The starting design was a helical minibinder of 78 residues, modelled against a DUF86 domain-containing protein.

Target sequence: MNPFEKDKIVNLFKEFGEAVSKLKSLSMCEKKMFLSSFEKIDSAKYNFIVAIEAAIDICNHIISKERLGAPKDYAEVFKVMHKAGVFPSQFLESLVQMAKFRNLLVHLYWKVNDEMVYDILQKNLVDFDKFENYMKIYLRVYLHERSAHQSLYHSTRNRI

Starting binder sequence: SVRSELARVVAELKREAEKHGTPEAAAVRRYVSAVAETELDKEAAEGFASLASNLIRKVKNPSYKRKLKRIRSLLEQI

The binder sat with its second and third helices against a target helix and the loops nearby. From helix 3, F48 and L51 rested on target I137 and V141, with L51 also reaching Y138, while S50, N54 and R57 hydrogen-bonded to the target backbone between K83 and G85. From helix 2, A34 lay against target R140 and V141, and S33 and E37 met H144. In the binder's adjoining loop, T38 hydrogen-bonded to target R140.

All structures and effects on binding described here were computed, and none was measured. Each mutant was compared with the working design, the best one found up to that point.

## Mutant 1: A44L and S50H

Together, A44L and S50H were expected to hurt binding severely. A44 had only grazed target N133 and I137, while S50 had hydrogen-bonded to the backbone of G85. The mutant could not be placed reliably on the target. Both swaps enlarged small residues on helix 3, so crowding or loss of the serine's bond may have been responsible.

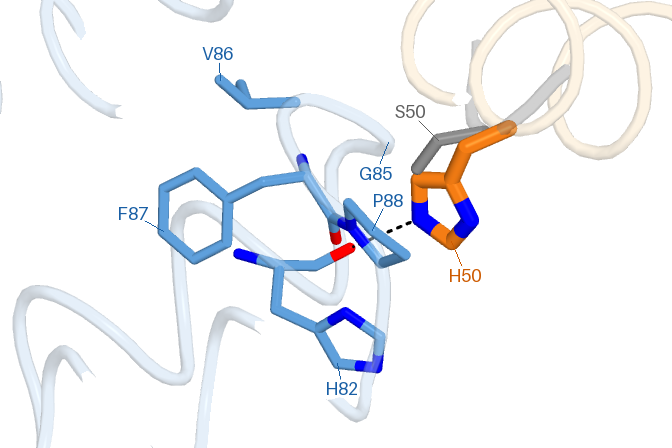
S50H beside target H82 and G85 to P88, with the old side chain in gray, the new one in orange and target residues in blue. In every panel, a dashed line is a polar contact in that particular model; only those that persist from model to model count as bonds in the text.

## Mutant 2: K60R

Swapping in arginine, K60R, left predicted binding about the same. Neither side chain at this loop position kept hold of the target, and the positive charge was preserved. Elsewhere, binder R30 came to rest against target E145, without evident benefit. The swap was not kept.

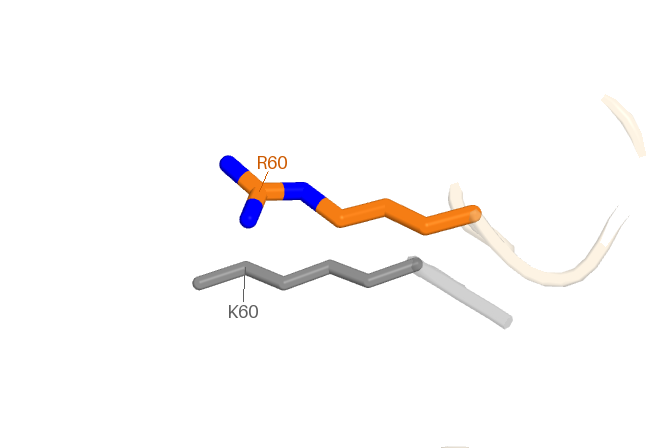
K60R, with no target residue near enough to be drawn.

## Mutant 3: F48Q and R57L

The pair F48Q and R57L was expected to hurt badly. F48 had covered target I137 and V141, R57 had bonded to the backbone of K83, and without them no dependable complex emerged. Glutamine is a poor partner for aliphatic side chains, and leucine cannot donate a side-chain hydrogen bond, so either swap could have contributed.

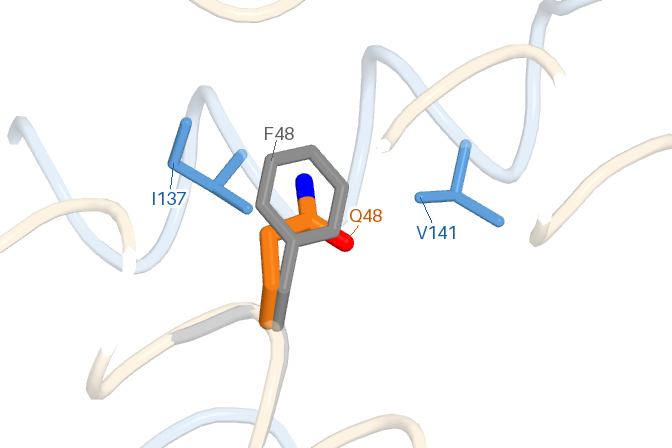
F48Q laid onto the working design's pose, beside target I137 and V141.

## Mutant 4: S50F

On its own, S50F was expected to do great harm to binding. The serine had bonded to the backbone of target G85, and with phenylalanine in its place the binder's position became uncertain. This single swap suggested that a small hydroxyl side chain suited the exposed backbone of the target loop much better than a nonpolar ring did.

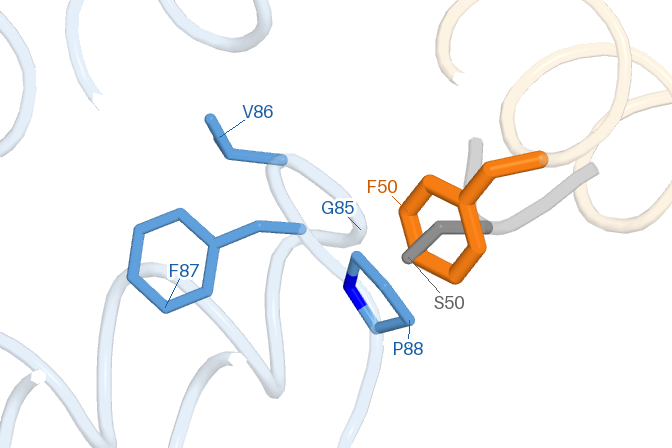
S50F next to target G85, V86, F87 and P88.

## Mutant 5: R29W

R29W was expected neither to help nor to hurt. The arginine on helix 2 had made no lasting contact, whereas the tryptophan leaned on target H144 and R146, and the binder shifted its pose. The added contact at the edge of the site brought no net gain, and the starting design remained the working design.

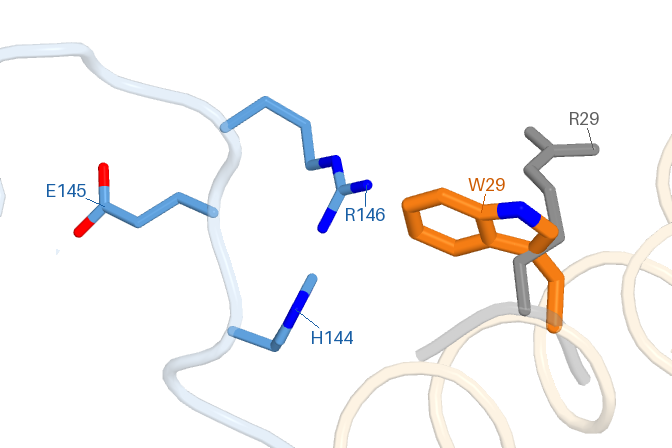
R29W with target H144, E145 and R146.

## Mutant 6: E43G

The swap E43G was expected to help binding. The glutamate on helix 3 had just brushed target N133, but the glycine formed a hydrogen bond to it through the binder's backbone. Removing the side chain probably allowed a closer approach, enough to offset glycine's usual cost in a helix.

This mutant became the working design. In its model, S50 bonded to the backbone of both G85 and F87 on the target, and L51 also reached G85 and Y142.

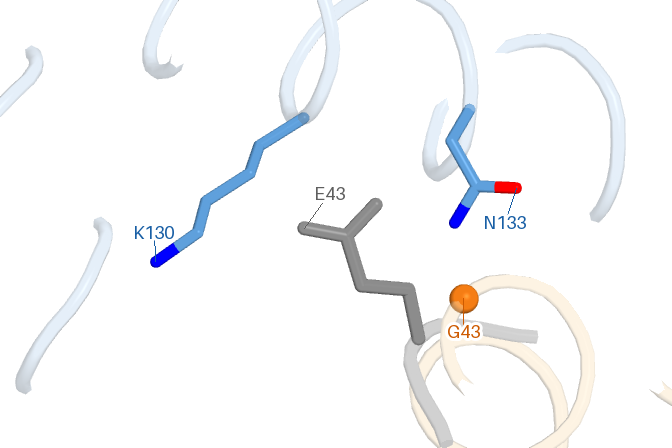
E43G near target K130 and N133.

## Mutant 7: A34Q, S50I and L51K

A large loss of binding was expected from A34Q, S50I and L51K, and no trustworthy pose was found. A34 had sat against target R140 and V141, S50 had bonded to the loop, and L51 had nestled among I137, Y138, V141 and Y142. Losing the hydroxyl and bringing a charge into that hydrophobic patch were both plausible causes, though the swaps could not be separated.

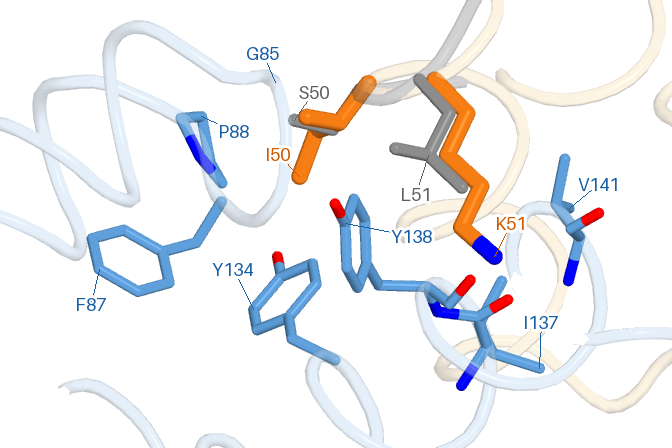
L51K and S50I laid onto the working design's pose, among target G85, F87, P88, Y134, I137, Y138 and V141.

## Mutant 8: T38Q, S50F and L51Q

Combining T38Q, S50F and L51Q was expected to hurt. Q38 kept the threonine's hydrogen bond to target R140. F50 spread over G85 to P88 and Y134 without the serine's bonds, while Q51 bonded to the G85 backbone but gave up the leucine's hydrophobic contacts.

Binder E46 and N54 gained bonds to target Y134 and G85 respectively, but G43 lost its bond to N133, and N54 no longer lay against A84 and G85. A ring could thus be accommodated at position 50 in this setting, yet the new contacts apparently did not repay those lost.

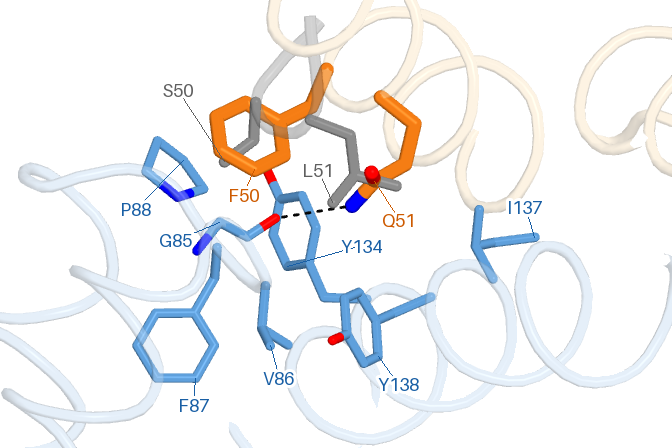
L51Q and S50F with target G85 to P88, Y134, I137 and Y138.

## Mutant 9: Y31M and L51V

With Y31M and L51V, the change was expected to hurt binding. Y31 had rested against target V141, which the methionine scarcely reached. V51 retained only V141 from the leucine's broad patch and lost the backbone bond to G85. Both swaps thinned the cover over the target helix, a likely reason for the decline.

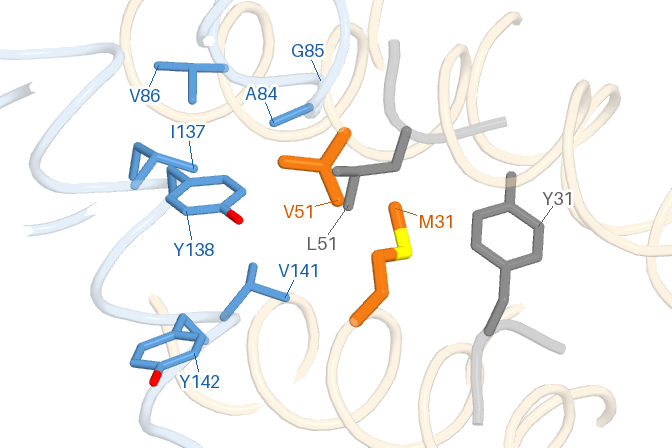
L51V and Y31M by target A84 to V86, I137, Y138, V141 and Y142.

## Mutant 10: A34V and E37A

No appreciable change in binding was expected from A34V with E37A. The valine kept the alanine's contacts with target R140 and V141 and added H144, while shortening E37 removed its faint touch on R140 and H144. Binder R30 also settled against V141. This part of helix 2 seemed tolerant, although opposing effects may have cancelled, and neither swap was retained.

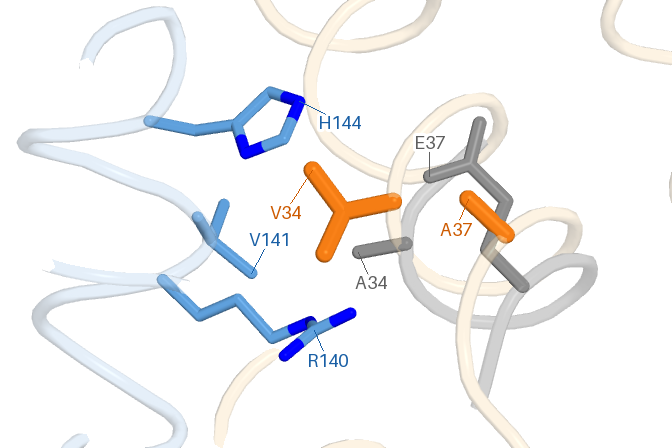
A34V and E37A facing target R140, V141 and H144.

## Mutant 11: L51V

Made alone, L51V was expected to hurt. The valine touched target Y138 and V141 but lost G85, I137 and Y142, along with the backbone bond to G85. Being hydrophobic was evidently not enough here, and valine, one carbon smaller than leucine, was probably too short to fill the space. This swap could have accounted for the loss in mutant 9 without Y31M.

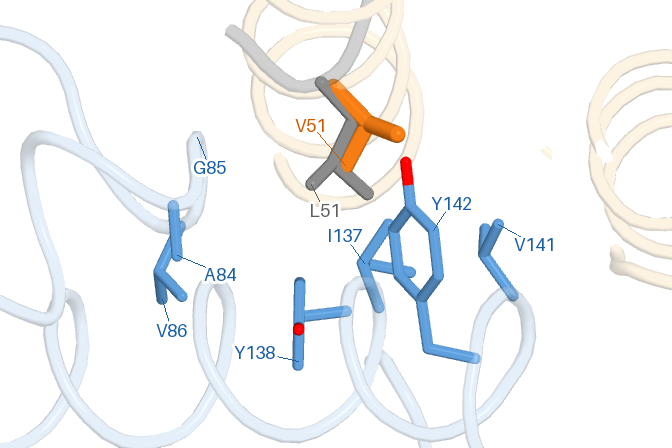
L51V amid target A84 to V86, I137, Y138, V141 and Y142.

## Mutant 12: A34V, G47E and S50A

A34V, G47E and S50A together were expected to hurt greatly, and the binder had no well-defined placement. Valine at position 34 had been tolerated in mutant 10, which pointed toward the other swaps. G47 had lain just within reach of target Y134 and I137, where a charged glutamate might fit poorly. S50A removed the hydroxyl facing the G85 and F87 backbone without adding any bulk.

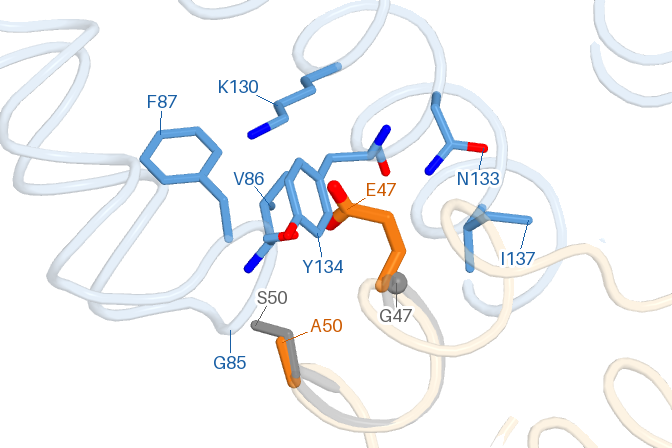
S50A and G47E laid onto the working design's pose, near target G85 to F87, K130, N133, Y134 and I137.

## Mutant 13: F48Y and R57A

The swaps F48Y and R57A were expected to hurt binding. Tyrosine met target I137 and V141 as phenylalanine had, and alanine gave up only a marginal contact with K83. Elsewhere, binder R30 gained contact with V141 and L51 lost its backbone bond to G85. The added hydroxyl may have been awkward beside nonpolar residues, but the contacts did not clearly explain the result.

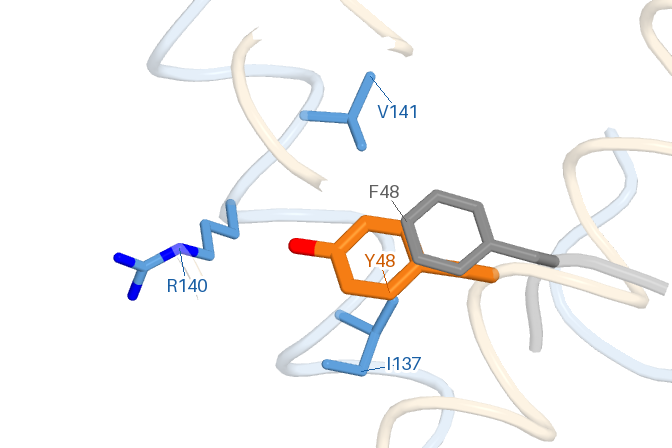
F48Y against target I137, R140 and V141.

## Mutant 14: R30M, A44K and E46W

Binding was expected to suffer heavily from R30M, A44K and E46W. Beforehand, R30 had skimmed target V141, A44 had skimmed N133 and I137, and E46 had lain against Y134. The mutant yielded no convincing complex. Larger side chains at 44 and 46 might have held helix 3 away from the target, though no single swap could be blamed.

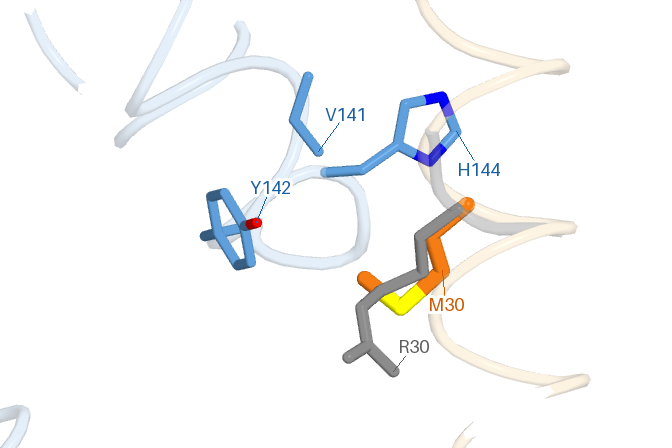
R30M laid onto the working design's pose, near target V141, Y142 and H144.

## Mutant 15: Y31W, F48V and S50P

The trio Y31W, F48V and S50P was expected to hurt sharply, leaving the binding mode unresolved. Y31 and F48 had both contacted target V141, with F48 also covering I137, and the swaps enlarged one while shrinking the other. Proline could not reproduce the serine's bonds to the target loop and may also have distorted helix 3.

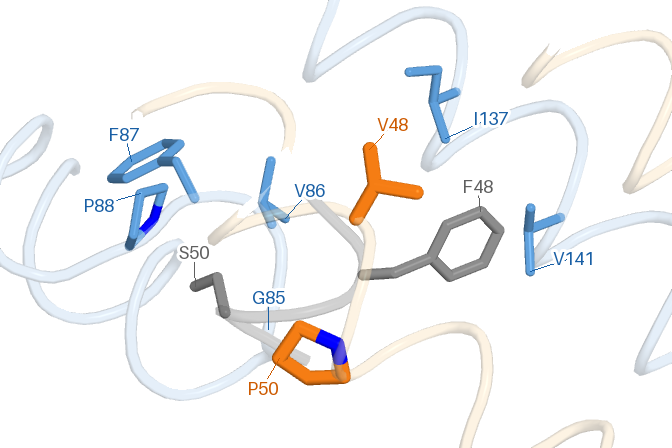
F48V and S50P with target G85 to P88, I137 and V141.

## Mutant 16: D41N and L51I

D41N with L51I was expected to help. Position 41, in a binder loop, stayed clear of the target before and after losing its charge. Isoleucine held target I137, Y138 and V141, though the leucine's contacts with G85 and Y142 were absent. Unlike valine, it preserved leucine's size and the contact with I137. The contacts did not explain the gain or show which swap supplied it, and both passed into the working design.

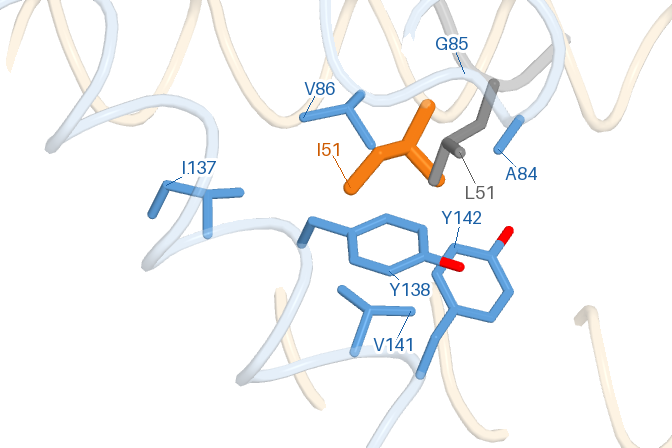
L51I among target A84 to V86, I137, Y138, V141 and Y142.

## Mutant 17: P23E, Y31F and G47A

Taken together, P23E, Y31F and G47A were expected to help binding. Position 23 remained away from the target, and F31 only grazed V141, as Y31 had in the working design. A47 sat against target Y134 and I137, which the glycine had hardly reached. Binder A44 also closed onto I137, and R30 onto H144.

The new methyl group plausibly filled a small gap and steadied helix 3, but its effect was not isolated. All three swaps were carried forward.

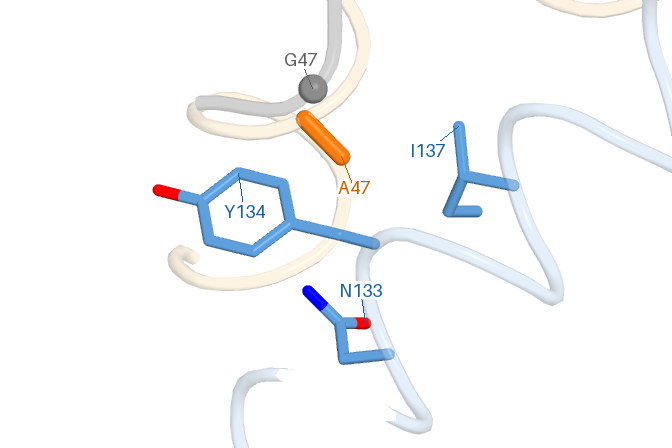
G47A beside target N133, Y134 and I137.

## Mutant 18: R29Y

R29Y was expected to make little difference. Neither arginine nor tyrosine engaged the target consistently, and binder R30 and S33 lost their contacts with H144. As with tryptophan earlier, an aromatic ring at this position offered no predicted advantage, so the arginine stayed.

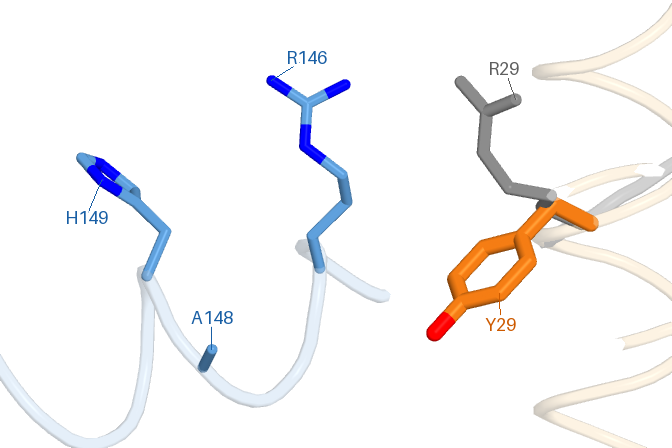
R29Y near target R146, A148 and H149.

## The resulting design

Mutant 17 was the best design overall, carrying P23E, Y31F, D41N, E43G, G47A and L51I. It was expected to bind far better than the starting design, and its interface was predicted with confidence. In this model, I51 made the backbone hydrogen bond to target G85 that had been missing in mutant 16.

Final binder sequence: SVRSELARVVAELKREAEKHGTEEAAAVRRFVSAVAETELNKGAAEAFASIASNLIRKVKNPSYKRKLKRIRSLLEQI

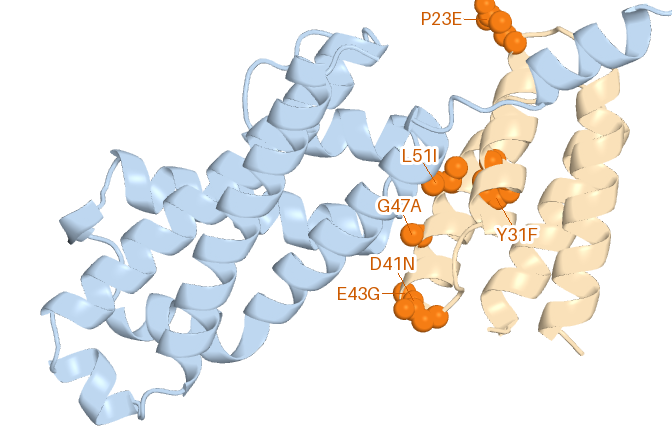
The whole final complex, with the target in pale blue, the binder in pale orange and the side chains that differ from the start as orange spheres.

## What the target favored

The predictions favored a close-lying helix 3 that covered the target's hydrophobic patch of I137, Y138 and V141. Binder position 51 did best with leucine or isoleucine, while valine fell short, and mutants with polar or charged residues there fared poorly. Phenylalanine was preferred at 48, although its replacements were only tested alongside other swaps.

Beside that patch, the target's backbone from K83 to F87 called for hydrogen-bonding partners, supplied by binder S50 and N54. Every mutant that replaced S50, whether with a larger or a smaller residue, was predicted to bind worse.

Facing target N133, Y134 and I137, the models favored small residues: glycine at 43, where the backbone could bond to N133, and alanine at 44 and 47. Bulky or charged replacements at 44 and 47 appeared only in combinations with large predicted losses.

Binder R30, S33, A34, E37 and T38 completed the interface along target R140, V141 and H144, with E37 and T38 supplying hydrogen bonds. This edge seemed more forgiving, but extra contacts there did not reliably improve predicted binding. The changes to avoid were those that removed the serine at 50, shrank or added polarity to the side chains at 48 and 51, or crowded the small residues on helix 3.